# Mutating a minibinder against the phosphatase Ptp

The surface this binder covers on the low molecular weight protein-tyrosine-phosphatase Ptp is mostly loops, with one short helical stretch. It mixes hydrophobic side chains with polar and charged ones, and the 64-residue binder lays two helices across it. All structures and effects described here come from computation, not from experiment.

Target sequence: MQFKNILVVCIGNICRSPMAEYLLKQNYPQLTIHSAGISGMIGYSADEKAQLCMERIGIDMSPHIAKKLNAELLKQADLILVMSQNQQKHIEQTWPFAKGKTFRLGHWQGKNIPDPYQHDQAFFDETSLLIQTCVADWTKHI

Starting binder: DQYMTDEESLRQLEEMFELLMEMLREIVRSGGEEREELIREFINDLRIYRKMMEDFLRRLRERQ

Predicted complex (target, then binder):
């Protein structure tokens, strides 16, 4: 096992990155796994539609509280997983030390993960399934 | 309000606005499919910004 500390990042830390965090935690209960938002809706719970996606597959995401990305989280991480090429660019430009350990969650699919925020449950469900696929492929490399 | 001061909330909103402007400049410099994807991403991030702003303003109203 190459990685011990994994950080998942999206913008708000209420939809995409919490779902990925909790899926990774289920697969790797012994690793340190966090999520954070580039802007971070600090103190917010995960979106109710995201929580429903996880509940349907037996994952309780209700303890999640959004937090803001910072240099300390990035420094501690061995692997940083982001939602889009633009987010990767932003992180690497803002914190150059993160180059070489920052990848899209959809890296192996060559895809960005679209933001489901304020879309309907069907959009959240599709996004959740994409995230599950991406996490499963990452398990081949973690 | 018990988790963040007004100054901290304003700083968070300022940082989000700066991120949005950076994305807009990227959109202007891009083209084709890349531009379309960046526009969609920007619009979604704008929704997050609006929620953060609305919640801040609501908290201020409640403290009158």
């Amino acid at each position: 096992m190459q990685f011990k500390n994994i950080l998942v990042v999206c913008i708000g830390n209420i939809c995409r990155s919490p779902m990925a965090e909790y899926l990774l935690k289920q697969n790797y209960p012994q690793l340190t796994i966090h999520s954070a938002g580039i802007s971070g809706m600090i103190g917010y719970s995960a979106d109710e539609k995201a929580q429903l996606c996880m509940e349907r597959i037996g994952i309780d995401m209700s303890p999640h509280i959004a937090k803001k990305l910072n240099a300390e989280l990035l420094k501690q991480a061995d692997l940083i997983l982001v939602m889009s090429q633009n987010q990767q660019k932003h992180i690497e430009q803002t914190w150059p030390f993160a180059k070489g350990k920052t990848f899209r969650l959809g890296h192996w699919q060559g895809k960005n993960i679209p933001d489901p925020y304020q879309h309907d449950q069907a959009f959240f469900d599709e996004t959740s399934l994409l995230i599950q696929t991406c996490v499963a492929d990452w398990t081949k490399h973690i | 309000d018990q988790y963040m001061t007004d100054e901290e909330s304003l700083r968070q909103l300022e940082e989000m606005f700066e991120l949005l402007m950076e994305m807009l400049r990227e959109i202007v410099r891009s083209g084709g499919e890349e531009r379309e994807e960046l526009i969609r991403e920007f619009i979604n991030d704008l929704r997050i910004y609006r929620k953060m702003m609305e919640d801040f303003l609501r908290r201020l109203r409640e403290r009158q």

Every mutation is in the binder. Each mutant is made from, and compared with, the best design so far, called the incumbent.

## Q12→H

Binder Q12, in helix 1, hydrogen-bonds to the backbone of target S39 and G40. What does a histidine do here?

It is predicted to stabilize the complex, and this mutant becomes the incumbent. H12 keeps the backbone bonds and also rests against target S39, I42 and K68. Although binder M16 loses target I11 and binder E37 fits less closely against target N112, the ring probably helps by covering more of the loop.

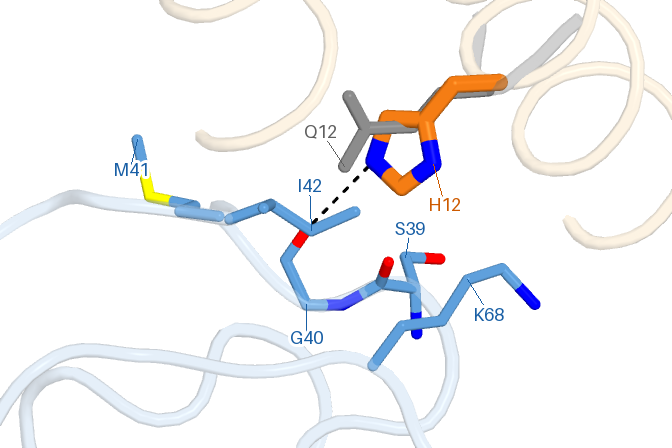
Q12→H beside target S39, G40, I42 and K68, with the old side chain gray, the new one orange and target residues blue. Only one of the repeated predictions is pictured each time, with dashes for its possible hydrogen bonds; only those that persist from model to model count as bonds in the text.

## E15→M + E41→R + N44→S

Binder E15 forms a salt bridge with target K68, while in helix 2, E41 hydrogen-bonds to target S84 and N44 touches target D115. How does replacing all three turn out?

Predicted binding is far weaker, and the binder cannot be placed reliably on the target. Removing the salt bridge or reversing the charge at position 41 could be responsible, but the mutations cannot be separated here.

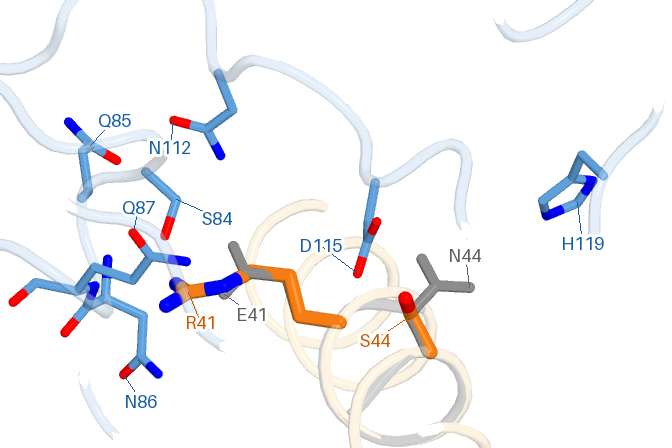
E41→R and N44→S, overlaid on the incumbent's pose, near target S84, N86 and D115.

## L19→I

Binder L19, in helix 1, lies against target I38 and H90. Does switching to its isomer matter?

The switch is expected to hurt. I19 keeps target H90 but loses I38, and binder E22 loses its hydrogen bond to H90, though binder M52 gains target Y44. Branching closer to the backbone may leave the side chain less able to span this patch.

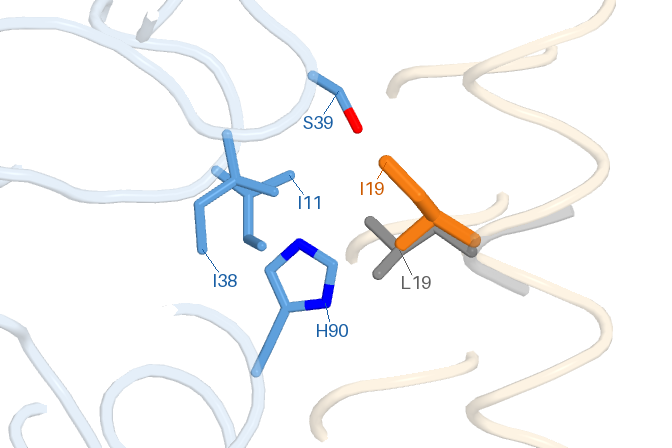
L19→I with target I11, I38, S39 and H90.

## E22→H + R47→N + M52→V

Binder E22 hydrogen-bonds to target H90, and in helix 2, R47 touches target Y117 and Q118 while M52 meets target M41. What follows when all three change?

The combination is expected to reduce affinity. H22 only grazes target H90, and binder H12 loses target K68. These losses may outweigh a new hydrogen bond from N47 to target Q118 and new contacts from binder V52 and K51 to target Y44.

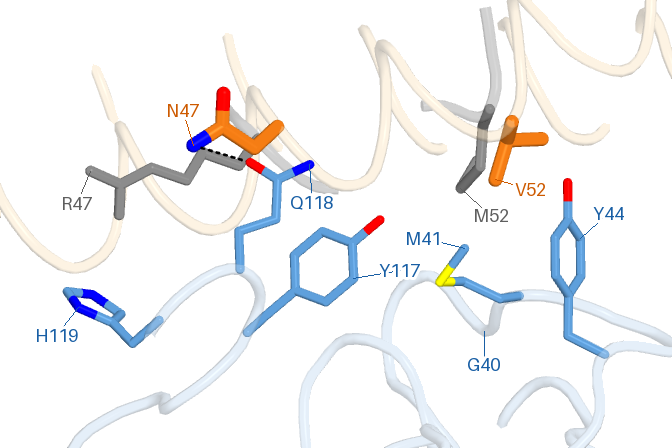
R47→N and M52→V with target M41, Y44, Y117 and Q118.

## Y3→G + L19→Y + I48→V

Binder Y3 sits in a loop with no lasting target contact, L19 touches target I38 and H90, and I48, in helix 2, touches target I11, M41 and Y117. How does this mutant compare?

Predicted binding is stronger, and all three mutations join H12 in the incumbent. Y19 keeps the leucine's partners, reaches target I11 and hydrogen-bonds to target N86. V48 gives up target I11, which binder M16 regains. The tyrosine's reach and hydroxyl offer a plausible explanation, but no mutation is isolated.

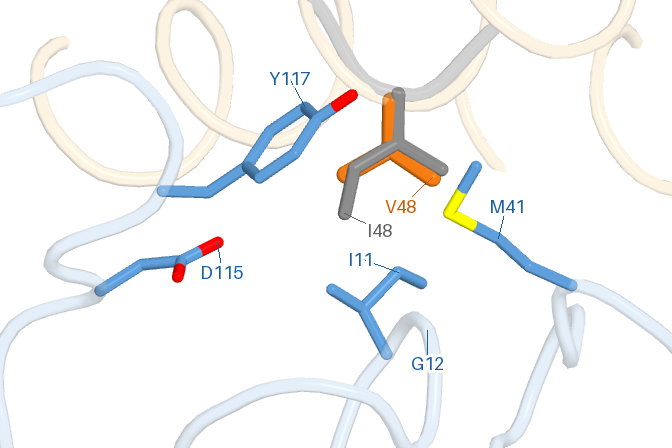
I48→V with target I11, M41 and Y117.

## L57→I

Binder L57, late in helix 2, has no steady partner on the target. What is the effect of isoleucine?

Predicted binding is about the same, so the incumbent stays. I57 finds no partner either, which probably explains the indifference.

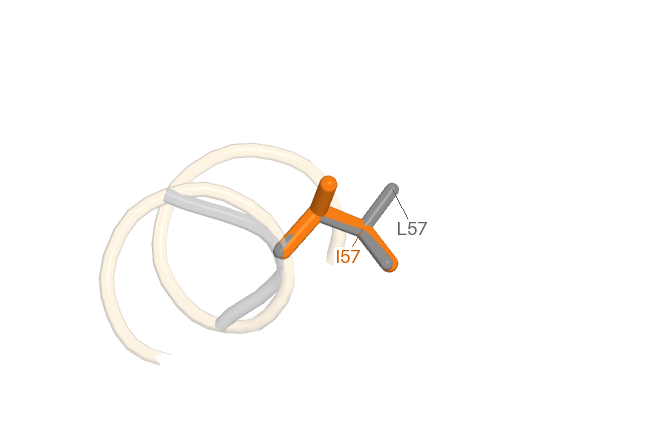
L57→I, with no target residue near enough to draw.

## M16→I + N44→D + D45→V

Binder M16, in helix 1, touches target I11 and S39, and N44 touches target D115. Binder D45 lies against target I11, close to the like charge of D115. What comes of changing them together?

The complex is predicted to be about as stable as before, and the mutations are not kept. V45 still meets target I11, but D44 now puts a negative charge near target D115, so the repulsion may simply have moved. Binder I16 and Y19 lose target I11 as V48 gains it, and the hydrogen bonds from H12 to target S39 and from Y19 to target N86 disappear.

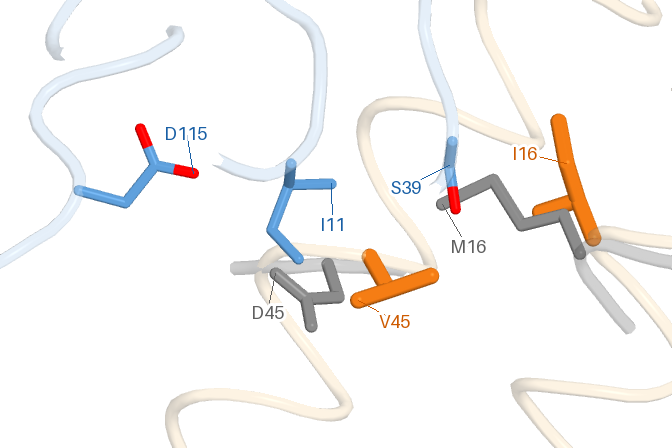
D45→V and M16→I with target I11, S39 and D115.

## R47→N

Binder R47 rests on target Y117 and Q118. How does a shorter, neutral side chain fare on its own?

Little change in affinity is expected, and R47 stays. N47 keeps target Y117 and loses Q118, suggesting that neither the Q118 contact nor the positive charge contributes much.

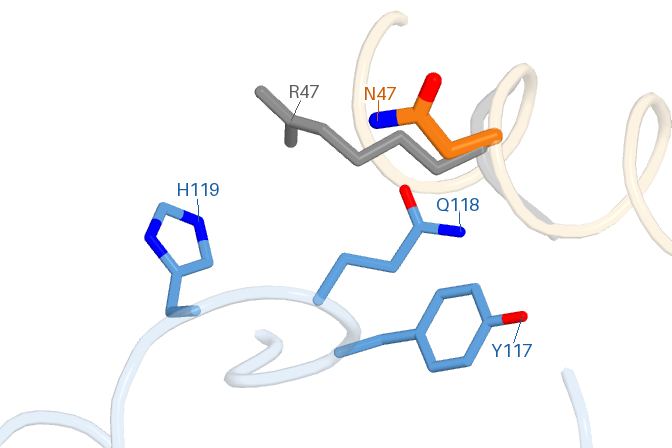
R47→N with target Y117, Q118 and H119.

## M4→L + M16→I + N44→D

The binder's loop residue M4 touches target I42, M16 touches target I11 and S39, and N44 meets target D115. Do these replacements shift the balance?

They leave predicted binding essentially level and are not carried forward. L4 only brushes target I42, I16 keeps just target S39, and D44 stays against target D115, while binder E41 gains contact with target N86. The lost contacts may be minor, or offset by that gain.

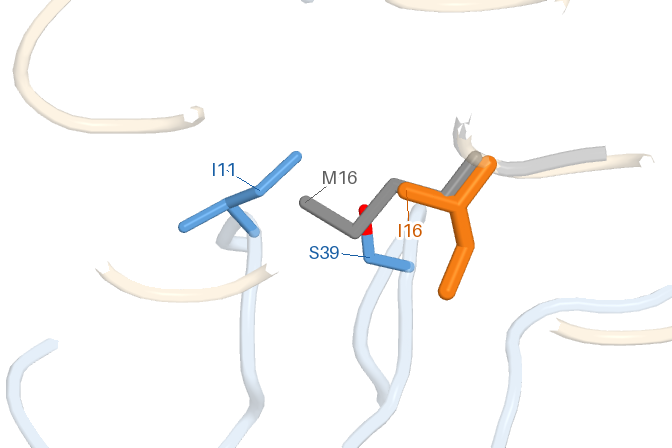
M16→I with target I11 and S39.

## G3→Y + H12→Q + Y19→L

Binder G3 has no steady partner, H12 engages target S39, G40, I42 and K68, and Y19 engages target I11, I38, N86 and H90. What happens when their starting residues return?

The reversal is predicted to destabilize the complex. Q12 retains only the backbone hydrogen bonds, and L19 only target H90. V48 is still present, so it cannot sustain the incumbent's advantage alone, and the rings at 12 and 19 probably matter.

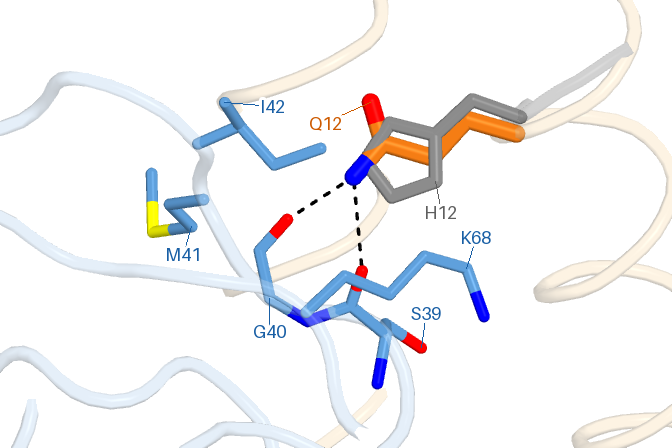
H12→Q with target S39, G40, I42 and K68.

## M52→L

Binder M52 sits against target M41. What does leucine make of this spot?

It is expected neither to help nor to hurt, and M52 is retained. L52 holds target M41 and adds Y44. Either hydrophobic side chain seems adequate, and an extra contact need not bring a benefit.

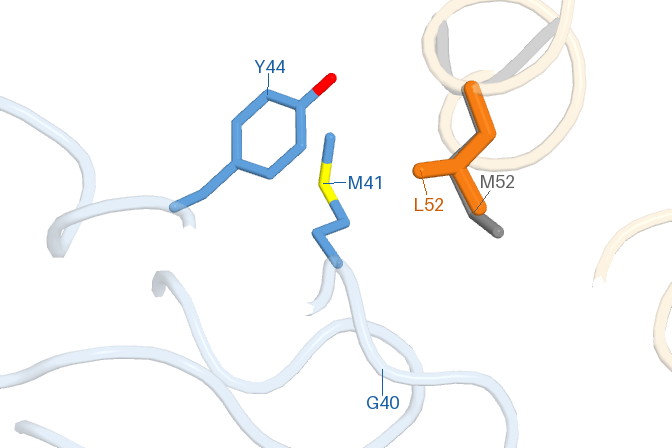
M52→L with target G40, M41 and Y44.

## M16→V + S30→A + K51→R

Binder M16 touches target I11 and S39, loop residue S30 has no steady partner, and K51, in helix 2, lies along target M41 and Y117. Where does this trio leave the design?

Predicted binding is weaker. V16 loses target I11, while R51 keeps target M41 and trades its snug fit against Y117 for a hydrogen bond. Reduced nonpolar contact may be the cause, but I16 also lost I11 in mutants that showed no penalty, so the blame is uncertain.

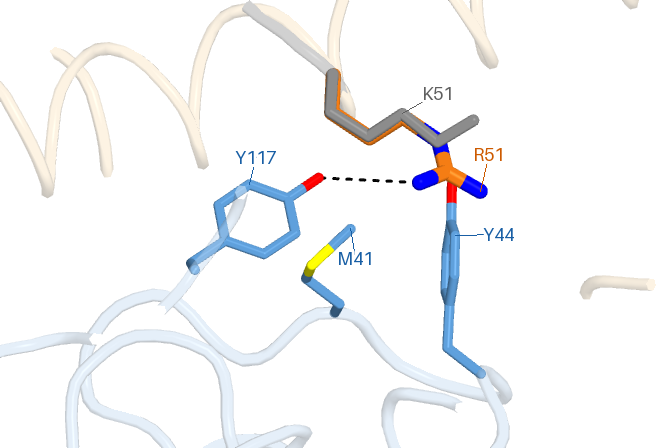
K51→R with target M41, Y44 and Y117.

## H12→L + R47→W + D55→M

Binder H12 bonds to the backbone of target S39 and G40 and touches I42 and K68. Binder R47 meets target Y117 and Q118, and D55, in helix 2, hydrogen-bonds to target Y44. What if all three become hydrophobic?

This is expected to hurt. L12 touches only target K68, and M55 meets target Y44 without a hydrogen bond. W47 adds target H119, to which binder N44 now bonds, and binder M52 moves from target M41 to S39. The gains probably fail to repay the lost polar bonds.

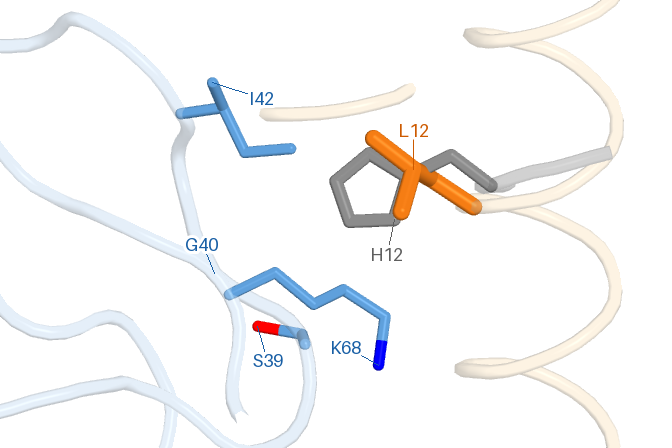
H12→L with target S39, G40, I42 and K68.

## D45→V

Binder D45 touches target I11 and sits near the negative target D115. What does removing its charge do with no other mutation?

The mutation is predicted to destabilize the complex. V45 keeps target I11, binder V48 gains it, and binder E41 bonds to target N86. In helix 1, however, H12 loses target I42 and its bond to S39, and M16 loses target I11. Valine may shift how the binder sits, at a cost that depends on context, since the same mutation alongside M16→I + N44→D made little difference.

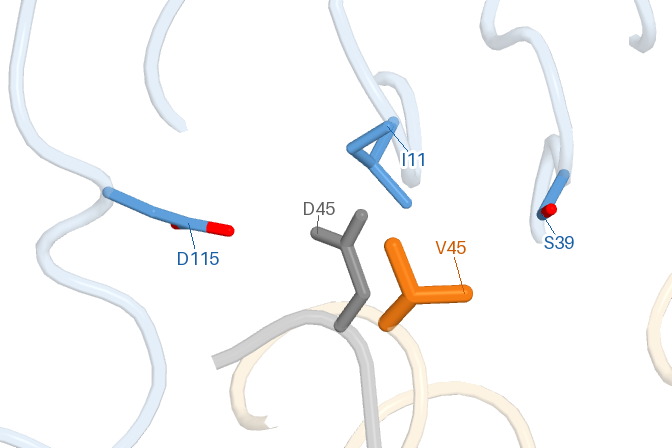
D45→V with target I11, S39 and D115.

## R47→Q

The incumbent's R47 contacts target Y117 and Q118. How does glutamine compare?

Predicted affinity hardly moves, and the incumbent stands. Like asparagine on its own, Q47 keeps only target Y117, again suggesting a tolerant position.

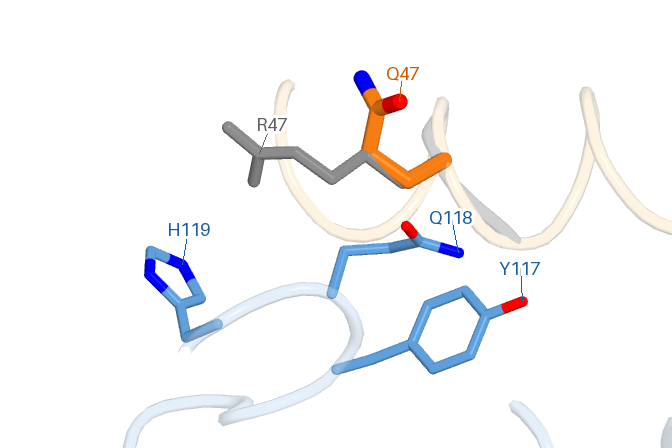
R47→Q with target Y117, Q118 and H119.

## M16→K + L38→R + E41→Y

Binder M16 touches target I11 and S39, L38 in helix 2 leans on target N86, and E41 bonds to target S84. What do two positive charges and an aromatic ring bring?

They are expected to reduce affinity sharply, and no dependable bound arrangement emerges. Charges at formerly nonpolar contacts could be costly, as could losing the glutamate, but there are no contacts to decide between them.

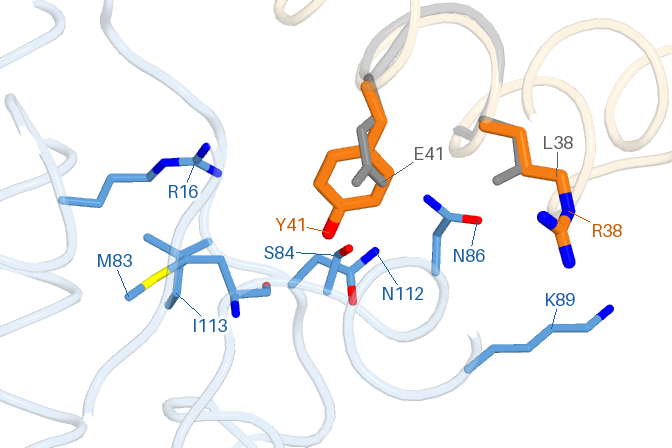
E41→Y and L38→R, overlaid on the incumbent's pose, near target R16, S84, N86 and K89.

## E41→R + V48→I + D55→S

Binder E41 and D55 hydrogen-bond to target S84 and Y44 respectively, and V48 touches target M41 and Y117. How does this set perform?

It is predicted to destabilize the complex severely, leaving the binder's placement uncertain. Earlier designs accommodated I48, and every mutant so far that could not be placed lacks E41. Suspicion therefore falls on position 41, though D55→S may contribute.

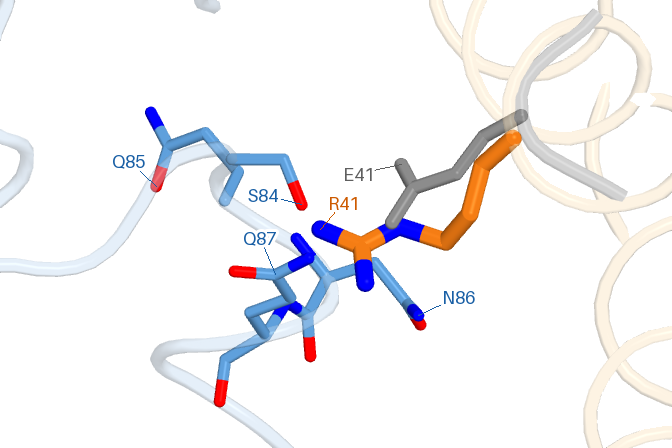
E41→R, overlaid on the incumbent's pose, near target S84, Q85, N86 and Q87.

## E41→V

Binder E41 offers its carboxylate to target S84. What results from a small hydrophobic residue here alone?

Predicted binding is much weaker. V41 loses the hydrogen bond and scarcely reaches target N86. This isolates position 41, and a need for a long, negatively charged hydrogen-bond acceptor would fit the arginine and tyrosine mutants too.

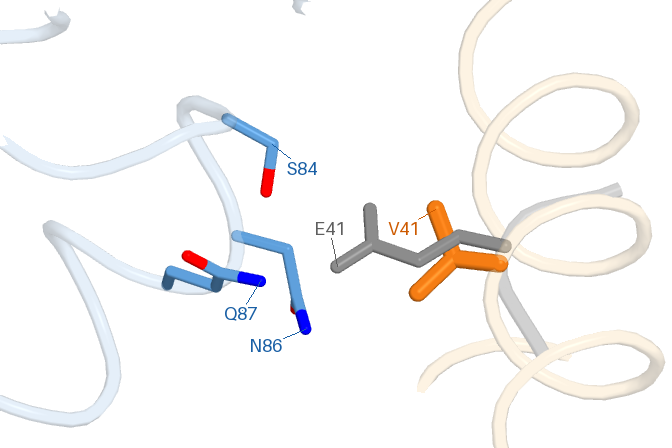
E41→V with target S84, N86 and Q87.

## E37→F

Binder E37, early in helix 2, touches and hydrogen-bonds to target N112. What does phenylalanine do in its place?

It is expected to hurt greatly. F37 spreads over target S84, N112, I113 and P114, but the hydrogen bond to N112 is gone, as are those from binder E41 to target S84 and binder Y19 to target N86. Despite gains elsewhere, including a bond from binder H12 to target K68, the ring seems to crowd a patch that favors polar partners.

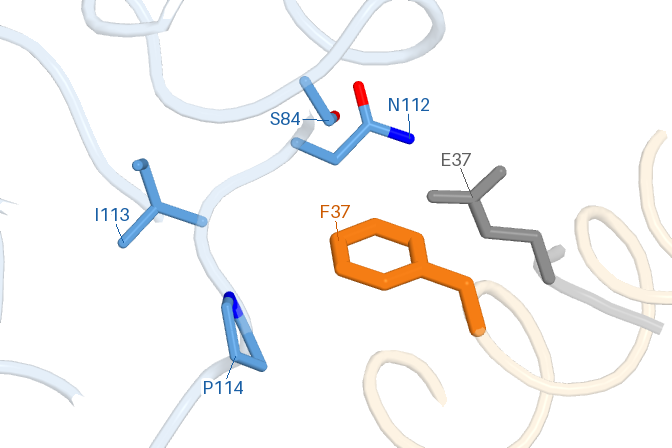
E37→F with target S84, N112, I113 and P114.

## What Ptp wants from a binder

The best design overall carries Y3→G + Q12→H + L19→Y + I48→V. Its interface is modelled with confidence, and its predicted binding is stronger than the starting design's.

Final binder: DQGMTDEESLRHLEEMFEYLMEMLREIVRSGGEEREELIREFINDLRVYRKMMEDFLRRLRERQ

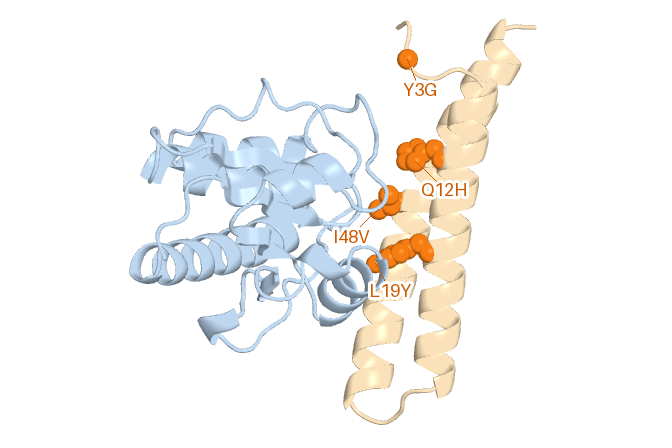
The final complex, with the target pale blue, the binder pale orange and side chains that differ from the start as orange spheres.

Above all, the predictions favor glutamates at binder positions 37 and 41, hydrogen-bonded to target N112 and S84. A hydrophobic replacement at either one alone carries a large predicted cost.

In helix 1, they favor rings that combine hydrogen bonding with close contact: histidine at 12 against the target loop around S39 and G40, and probably tyrosine at 19 among target I11, I38, N86 and H90. Only the histidine's benefit appears in isolation.

In helix 2, the favored design covers target M41 and Y117 with V48, M52 and the long side chain of K51. Position 52 also accepts leucine, position 47 asparagine or glutamine, and position 57 isoleucine. Binder E15 and E26 form salt bridges with target K68 and K89, and binder D55 bonds to target Y44, though their individual worth is untested.

The predictions argue against isoleucine at 19, against valine alone as a remedy for the like charge at 45, and against giving up hydrogen bonds merely to add hydrophobic contact.